The target is the putative methyltransferase YMR310C from Saccharomyces cerevisiae. The site considered here is made of loops, helical segments and a short stretch of strand, and it mixes aromatic, polar and charged side chains.

Target sequence: MSSTRKFKKVEKPLSQTRHYSLCIPTTLVSDCRNLSQITHKVYQVAKFASLFNVSEVVILEDNSQVDATKKKISTAKLILALLQYFVTPPYLRNTVFNEKFRPYLTAASKLPRLSTLPFTRYQKQDHGRYREGLTIKMQKPTLARKKIGKVFKQTKYINIGKSKALALQSQLVPINARVTIDTITRKIVSPQEAYGDFTGLDSQYGYYTRIASSFTDLFMKGPLKEGYTQSVYVPLTTRDTSIPELSSLPTAETNPHILLVFSTWDTLARAFKLDQDQFVDCQGPQEFFDAQLPCPVSNSDVADAIPMTLTTLSTVF

Starting nanobody (VHH): DVQLVESGGGLVQPGGSLRLSCAASGFTFSNYAVGWFRQAPGKEREFIGAISGSGKSIYYADSVKGRFTISRDNSKNTLYLQMNSLRPEDTAVYYCAAQRFKSLRPSGYDYWGQGTLVTVSS

Here is the predicted structure of the unmutated complex.
Amino acid sequence: MSSTRKFKKVEKPLSQTRHYSLCIPTTLVSDCRNLSQITHKVYQVAKFASLFNVSEVVILEDNSQVDATKKKISTAKLILALLQYFVTPPYLRNTVFNEKFRPYLTAASKLPRLSTLPFTRYQKQDHGRYREGLTIKMQKPTLARKKIGKVFKQTKYINIGKSKALALQSQLVPINARVTIDTITRKIVSPQEAYGDFTGLDSQYGYYTRIASSFTDLFMKGPLKEGYTQSVYVPLTTRDTSIPELSSLPTAETNPHILLVFSTWDTLARAFKLDQDQFVDCQGPQEFFDAQLPCPVSNSDVADAIPMTLTTLSTVF
Amino acid sequence: DVQLVESGGGLVQPGGSLRLSCAASGFTFSNYAVGWFRQAPGKEREFIGAISGSGKSIYYADSVKGRFTISRDNSKNTLYLQMNSLRPEDTAVYYCAAQRFKSLRPSGYDYWGQGTLVTVSS
């Protein structure tokens, strides 16, 4: 369903650059009246996250919102599925997404492909050596007596969107994982080796996605073993906080991982309060941020704030 | 010139208790958040918890919450880990670490100790 069937947590990112994670709240879609509007808002997030080579998008649950769309999945799960959809190769979409999600993905299938993703372009030059795939189960061969139906938890077979699965040369890998494949050597390779411009955290091309159901999940359960190098608050409303204004970022050579939290203070305060017993003698959510940025426009929409913020970081810092 | 030195490791029976110390030198200890990590043989390093520079804010990983207590004495430049109700799966090398940002995050640690071995077995 999601690409969260695991490889282990990453000790370090696979490429050396500034890595950004975006935290977006579920209130991102609070003003949306239907699935088409929700889909378009999430598409804007996916578009700019992909354009700026963002490593991760984290969805912070805020259960204060009333869901007017009458859907059977949570808002966080819908946003997650949509974010994953936009970075899933078209030829894997029917395999990756459960049939139950198809009604929620209809508007997404009508939106333009994200041209910055090498595997979403449908051009002959993209049929080259490297291809994205999904590891699929294989059955244990029988020996003296037939034993039918046993499935290994590891596999050498990769669904690459063709009539036959690709067999890895000499590797066994966990099933149900996104991978980048060198189709000539039949080996898993890093997305950096395959495509060059990769800033992701995982063995698949595109941003990693997850839901943070609490303040602890946001800061402590990220994909990197060492966590985030810096956390930066990006306010959506003007508010006086004790967080210092951002003056500098670590250099790309230190391979930093910077968390950008796009939120109102009220959303953060609610999330912190739910987890407050995890944080003995903590004064508030401000203690988890190293810096903040000025609010770009009072009452900014998250989808607009993302490209404004990322442009500022790439041109000013 | 910056040093973190763990001590207090050893062999202990299941259900027992042990207190680890981490002596810090070469920096202004109270300006740093400090934490404990552990690494069992053949396993990845695990974040146990951290305490803010002032000592007012403390985080514990779920695996040790309720059994372990982190504290610090800024006048002695020392970080402590009190481990109670020890289990065989707590067997590991325990490391202390310090970070300058005074946060409780598991990342951004600048300085590390060399570790002290804790063995929990009958």
């Amino acid at each position: 369903m999601s690409s969260t069937r695991k490889f282990k947590k990453v000790e370090k990112p696979l490429s050396q650059t500034r890595h950004y994670s975006l935290c977006i709240p579920t209130t991102l879609v609070s003003d949306c009246r239907n699935l088409s509007q929700i889909t378009h808002k999430v598409y804007q997030v996916a578009k700019f996250a992909s354009l700026f080579n963002v490593s991760e998008v984290v969805i912070l649950e805020d259960n204060s919102q009333v869901d007017a769309t009458k859907k059977k999945i949570s808002t966080a799960k819908l946003i997650l599925a949509l974010l994953q959809y936009f970075v899933t190769p078209p030829y894997l979409r029917n395999t990756v997404f459960n049939e139950k999600f198809r009604p929620y993905l209809t508007a997404a299938s009508k939106l333009p492909r994200l041209s910055t993703l090498p595997f979403t372009r449908y051009q002959k030059q993209d049929h080259g050596r490297y291809r994205e795939g999904l590891t699929i189960k294989m059955q244990k061969p029988t020996l003296a007596r037939k034993k039918i139906g046993k499935v290994f938890k590891q596999t050498k077979y990769i669904n690459i969107g063709k009539s036959k699965a690709l067999a890895l040369q000499s590797q066994l890998v966990p099933i149900n994982a996104r991978v980048t494949i060198d189709t000539i050597t039949r080996k898993i390779v890093s997305p950096q080796e395959a495509y060059g411009d990769f800033t992701g955290l995982d063995s698949q091309y595109g941003y990693y996605t997850r839901i943070a159901s609490s303040f602890t999940d946001l800061f402590m359960k990220g994909p990197l073993k060492e966590g985030y190098t810096q956390s930066v608050y990006v306010p959506l409303t003007t508010r006086d906080t004790s967080i210092p204004e951002l003056s500098s970022l670590p250099t790309a050579e230190t391979n930093p991982h910077i968390l950008l939290v796009f939120s109102t203070w009220d959303t953060l305060a609610r999330a912190f309060k739910l987890d407050q017993d995890q944080f003995v003698d903590c004064q508030g959510p401000q203690e988890f941020f190293d810096a903040q940025l000025p609010c770009p426009v009072s009452n900014s929409d998250v989808a607009d704030a993302i490209p404004m913020t990322l442009t500022t970081l790439s041109t000013v810092f | 010139d910056v040093q973190l030195v763990e001590s207090g490791g050893g062999l202990v029976q299941p259900g027992g208790s042990l207190r680890l110390s981490c002596a810090a030198s070469g920096f202004t200890f109270s300006n740093y958040a400090v934490g404990w990590f552990r690494q069992a043989p053949g396993k990845e390093r695990e974040f146990i918890g951290a305490i803010s520079g002032s000592g007012k804010s403390i985080y514990y990983a779920d695996s040790v919450k309720g059994r372990f207590t982190i504290s610090r004495d800024n006048s002695k430049n020392t970080l402590y880990l009190q481990m109670n109700s020890l289990r065989p799966e707590d067997t590991a090398v325990y490391y202390c670490a310090a970070q300058r940002f005074k946060s409780l995050r598991p990342s951004g640690y600048d300085y590390w100790g060399q570790g002290t071995l804790v063995t929990v077995s009958s």

All structures and effects come from computation, not from experiment. Numbering runs sequentially along each chain, without an antibody scheme. Each candidate mutates the incumbent, the best nanobody so far, and is compared with it. The starting design has no reliably modelled position on the target.

What does Lys56His/Ile58Leu/Pro106Lys do in CDR2 and CDR3?

Result: The candidate is just as poor a predicted binder as the start, which stays the incumbent. Neither docks convincingly, so there are no contacts to compare.

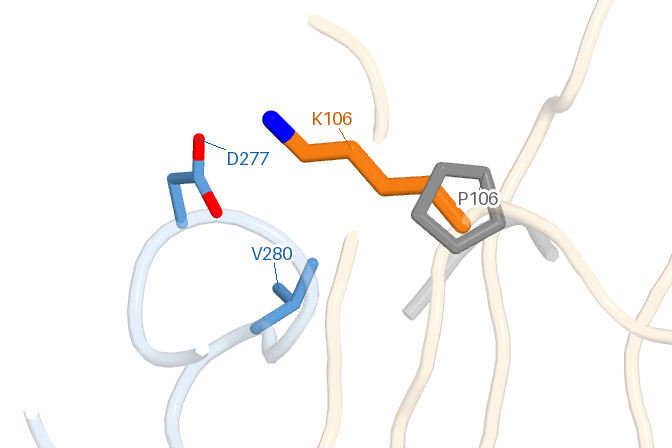
Pro106Lys near target Asp277 and Val280, with the old binder overlaid on the new pose (old side chain gray, new orange, target blue). Only one of the repeated predictions is pictured each time, with dashes for its possible hydrogen bonds; the description keeps to bonds found in a majority of the models.

How does Ser57Arg/Phe101Gly/Arg105Lys fare in the same loops?

Result: It scores level with the start and is dropped. The nanobody's placement remains uncertain.

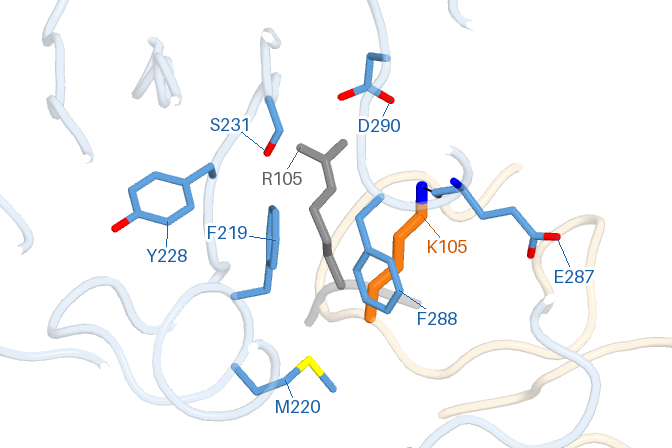
Arg105Lys with target residues including Phe219, Phe288 and Asp290.

What follows from Phe27Arg/Lys102Gly/Arg105Lys in CDR1 and CDR3?

Result: Predicted affinity increases greatly, and this becomes the incumbent. A defined interface appears, where binder Lys105 lies against target Phe219 and Gln230 and forms a salt bridge with Asp290. Lysine suits this spot, offering a hydrocarbon stem to the ring and a positive tip to the carboxylate. Binder Arg27 and Gly102 make no lasting contact, though glycine may let CDR3 bend differently. No single mutation can take the credit, and Arg105Lys did not rescue the previous candidate.

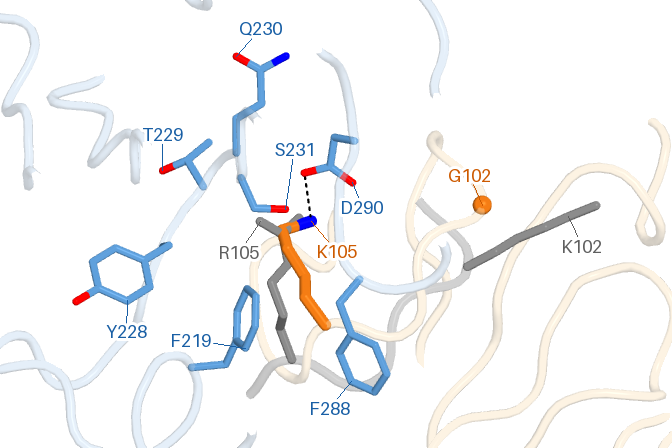
Arg105Lys and Lys102Gly with target Phe219, Gln230 and Asp290.

What does Arg100Tyr/Phe101Arg do in CDR3?

Result: It comes out far behind in the prediction. Binder Phe101 rests against target Asp290, whereas arginine finds no steady partner despite its complementary charge. Position 100 has none before or after. Elsewhere, binder Phe47 leaves target Met220, and binder Ser57 trades its hydrogen bonds with target Asp281 and Glu287 for bonding to the Gln283 backbone, suggesting a shifted interface.

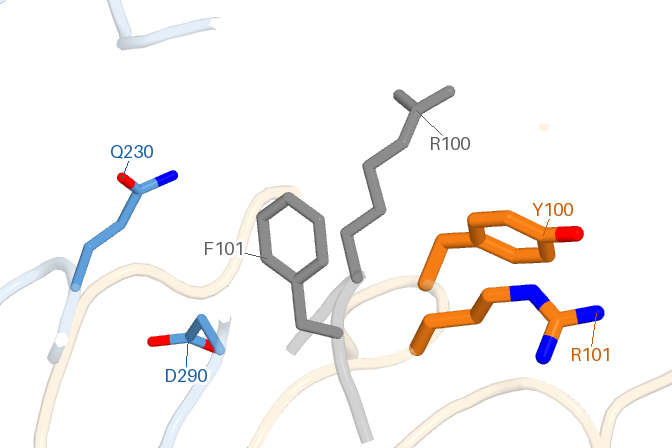
Phe101Arg and Arg100Tyr with target Gln230 and Asp290.

How does Ser57Phe fare in CDR2?

Result: It is predicted to be severely damaging. The binder's serine hydrogen-bonds to target Glu287 and the Asp281 backbone while touching Cys282. Phenylalanine lacks the hydroxyl and is probably too bulky, and the complex is no longer modelled reliably.

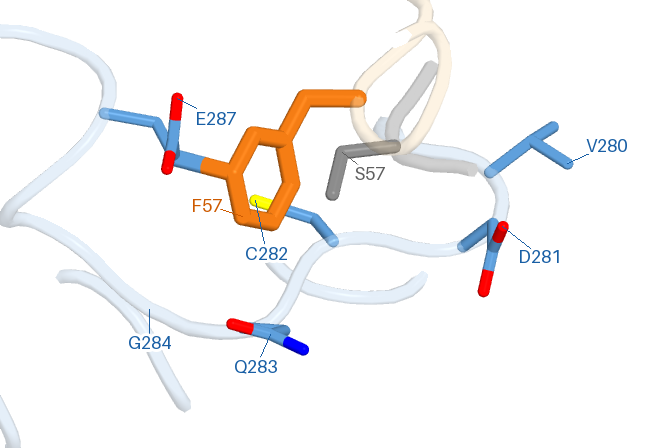
Ser57Phe with target Asp281, Cys282 and Glu287.

What does Phe101Arg do alone in CDR3?

Result: Predicted affinity decreases sharply. The incumbent's ring contacts target Asp290, while the arginine variant has no dependable placement. In this background, the mutation is harmful by itself.

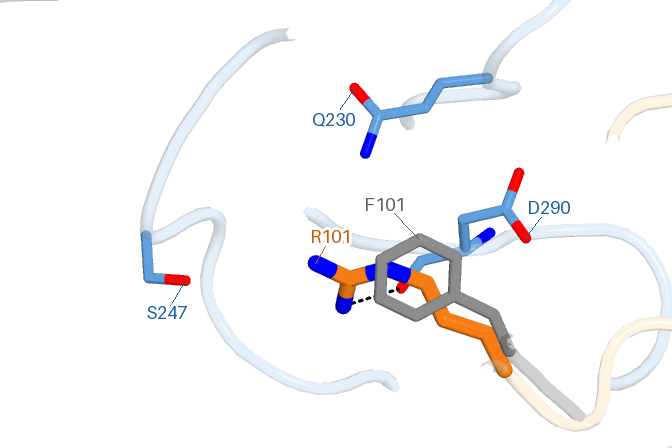
Phe101Arg with target Gln230, Ser247 and Asp290.

What follows from Tyr59Phe/Phe101Arg/Ser107Met in CDR2 and CDR3?

Result: The candidate comes out ahead in the prediction and becomes the incumbent. Binder Phe59 keeps the tyrosine's contacts with target Thr216, Gln278, Phe279 and Phe288, and adds Met220. Binder Met107 gives up a hydrogen bond to the target's Tyr228 backbone but reaches Phe219, and binder Arg101 now lies against target Gln230 and Asp290. Extra nonpolar contact may explain the gain, and the effect of Arg101 appears to depend on the surrounding sequence.

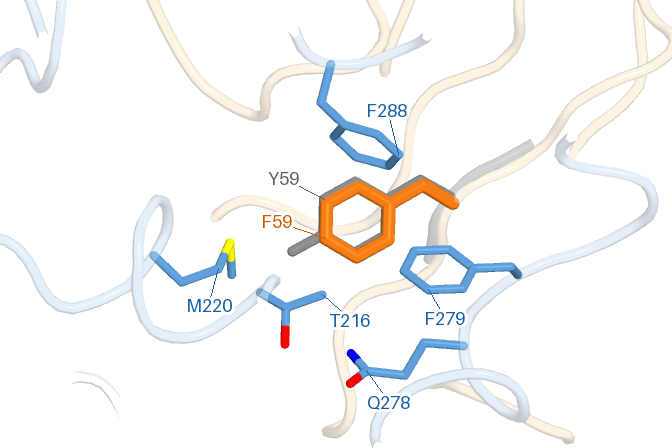
Tyr59Phe with target Thr216, Met220, Gln278, Phe279 and Phe288.

How does Ser57Asn/Ile58Val/Leu104Phe/Ser-free 107, that is, Ser57Asn/Ile58Val/Leu104Phe/Met107Asn, fare across CDR2 and CDR3?

Result: It is a much poorer predicted binder, with no trustworthy docking. Every mutated position touches the target in the incumbent: binder Ile58 and Leu104, for example, form backbone hydrogen bonds with target Val280 and Glu287, respectively. The harm cannot be assigned to any one mutation.

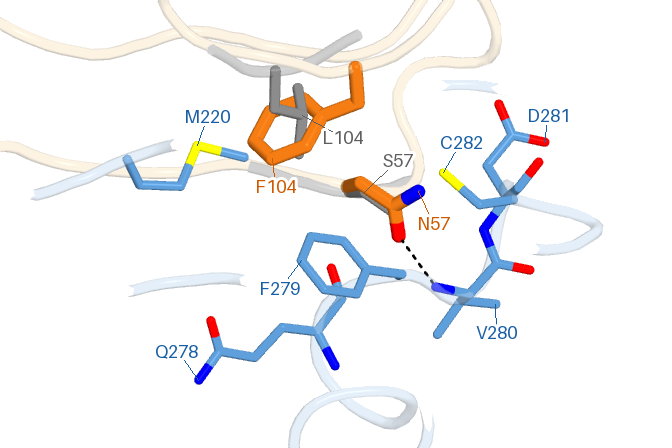
Ser57Asn and Leu104Phe near target Phe279, Val280 and Cys282, with the old binder overlaid on the new pose.

What does Arg27Phe/Phe59Tyr/Val64Glu/Arg100Lys/Met107Ser do across the three CDRs and framework position 64?

Result: It scores slightly above the incumbent and replaces it. Binder Ser107 loses target Phe219 but regains its hydrogen bond to the Tyr228 backbone, which binder Gly108 now also bonds. Binder Tyr59 gives up target Met220, while positions 27, 64 and 100 still lack stable contacts. A close approach of negative charges, binder Asp62 and target Asp277, also disappears. That relief and the hydrogen bonds may account for the small gain.

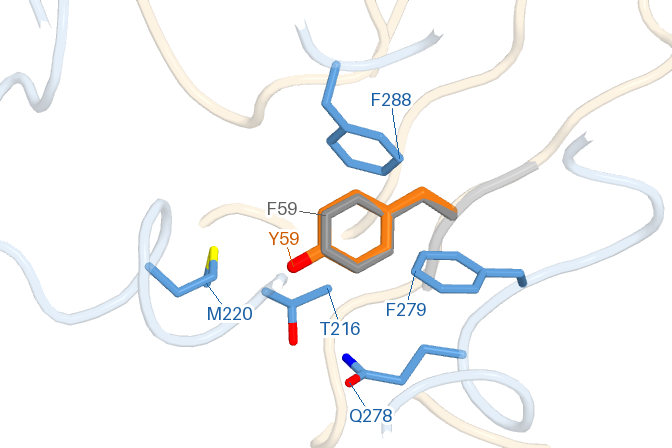
Phe59Tyr with target Thr216, Met220, Gln278, Phe279 and Phe288.

What follows from Asp62Val/Leu104Phe in the framework and CDR3?

Result: The pair scores far below the incumbent. Binder Val62 loses the aspartate's hold on target Gln278. Binder Phe104 keeps the leucine's contacts and adds target Phe279 and Cys282, but binder Ser57 loses Cys282 and Glu287. The salt bridge from binder Glu44 to target Lys225 also breaks. The larger ring may be crowding Ser57 out.

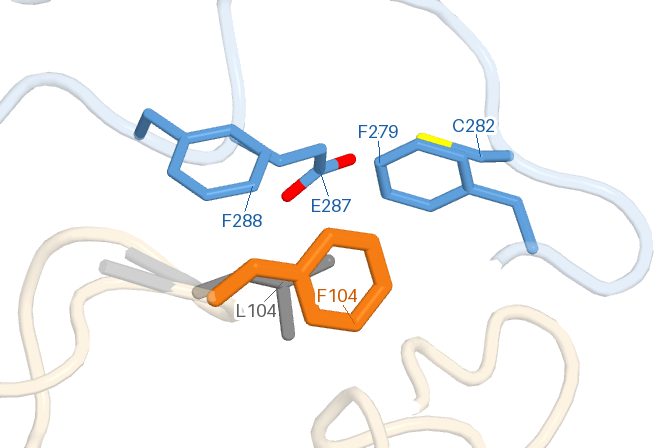
Leu104Phe with target Phe279, Cys282, Glu287 and Phe288.

How does Asp62Val/Ser107Met fare in the framework and CDR3?

Result: It is predicted to be tolerated, with no real gain, so the incumbent stays. Binder Val62 touches target Gln278 without hydrogen-bonding to it. Binder Met107 reaches target Phe219, and binder Arg101 bonds to the target backbone at Phe289 and Asp290. These gains may offset the lost hydrogen bonds to target Tyr228.

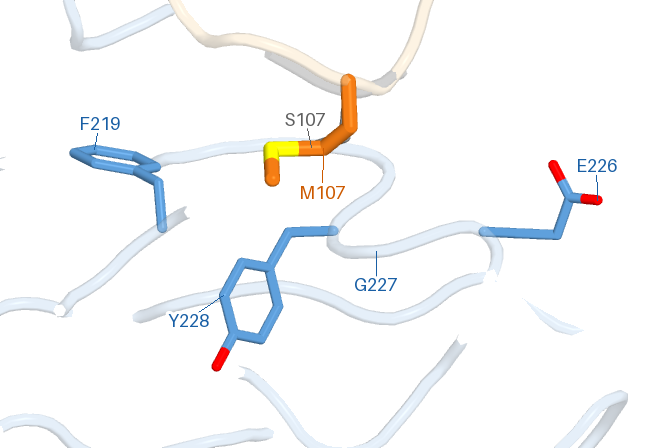
Ser107Met with target Phe219, Gly227 and Tyr228.

What does Ser57Phe do in this incumbent's CDR2?

Result: Predicted affinity again decreases steeply. Without the serine's hydrogen bonds to target Asp281 and Glu287, no convincing complex emerges, which supports the need for a small polar residue here.

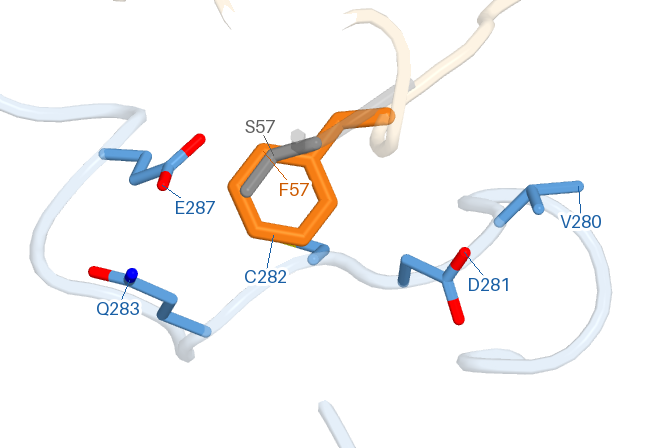
Ser57Phe with target Val280, Asp281, Cys282 and Glu287.

What follows from Tyr59Trp/Asp62Val in CDR2 and the framework?

Result: The candidate comes out about even in the prediction and is not kept. Binder Trp59 retains the tyrosine's contacts, reaches target Met220 and hydrogen-bonds to Gln278. Binder positions 60 and 62 each lose hydrogen bonding to that glutamine, so gains and losses may cancel.

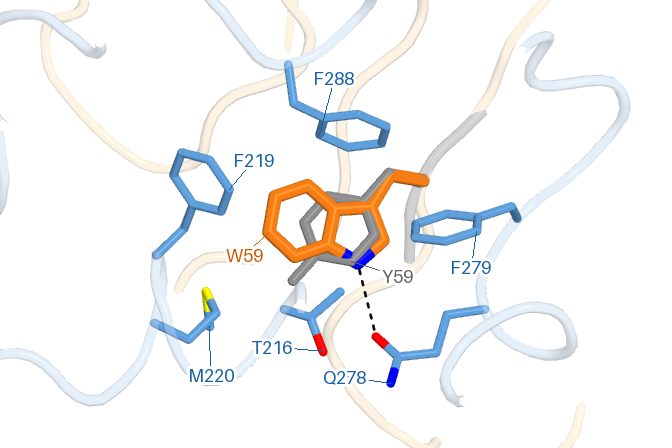
Tyr59Trp with target Thr216, Met220, Gln278 and Phe288.

How does Asp62Val/Lys100Tyr/Asp110Gln fare in the framework and CDR3?

Result: Predicted affinity is essentially unchanged, and the incumbent stands. Binder Val62 stays against target Gln278 without the hydrogen bond, and positions 100 and 110 have no steady contact either way. Since Asp62Val is tolerated in three combinations, Leu104Phe is the likelier cause of their earlier joint setback.

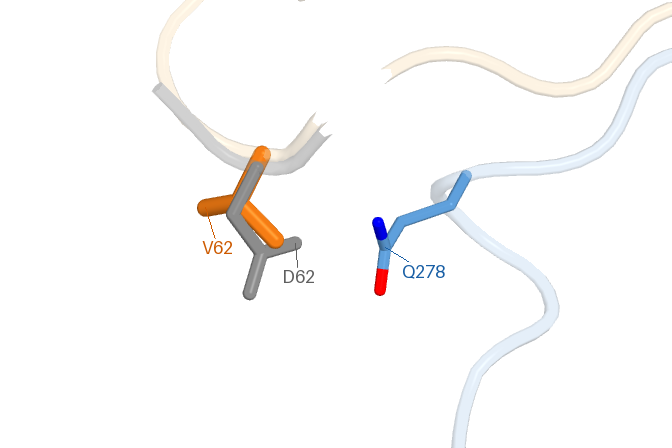
Asp62Val with target Gln278.

The best design overall is the ninth candidate, a far better predicted binder than the start, from which it differs by Val64Glu/Arg100Lys/Phe101Arg/Lys102Gly/Arg105Lys.

Final sequence: DVQLVESGGGLVQPGGSLRLSCAASGFTFSNYAVGWFRQAPGKEREFIGAISGSGKSIYYADSEKGRFTISRDNSKNTLYLQMNSLRPEDTAVYYCAAQKRGSLKPSGYDYWGQGTLVTVSS

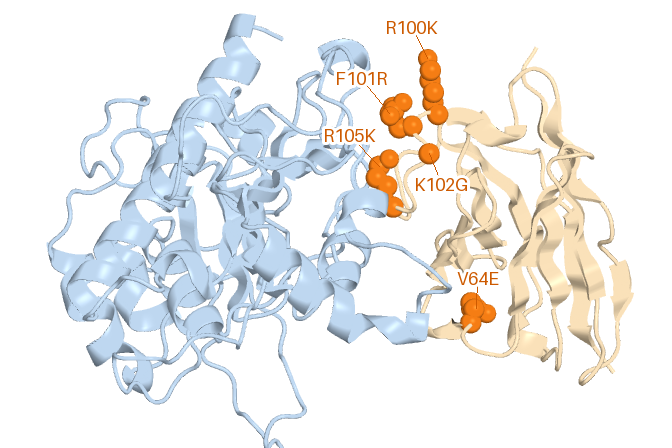
The final complex, with the target pale blue, the binder pale orange and side chains that differ from the start as orange spheres.

The predictions favor an interface carried by CDR2 and CDR3. In CDR2, that means a small hydrogen-bonding serine at 57, Ile58 pairing backbones with target Val280, and an aromatic ring at 59, where tyrosine, phenylalanine and tryptophan all fit. In CDR3, they favor leucine at 104, lysine at 105 facing target Asp290, Pro106 against target Phe219 and Met220, and serine or methionine at 107. Gly102 is present in every well-placed design, though never tested alone. Framework Glu44 and Arg45 complement the charges of target Lys225 and Glu226, while binder positions 27, 62 and 100 appear permissive. The predictions argue against phenylalanine at 57 and probably at 104, and against assuming that arginine at 101 will suit every background.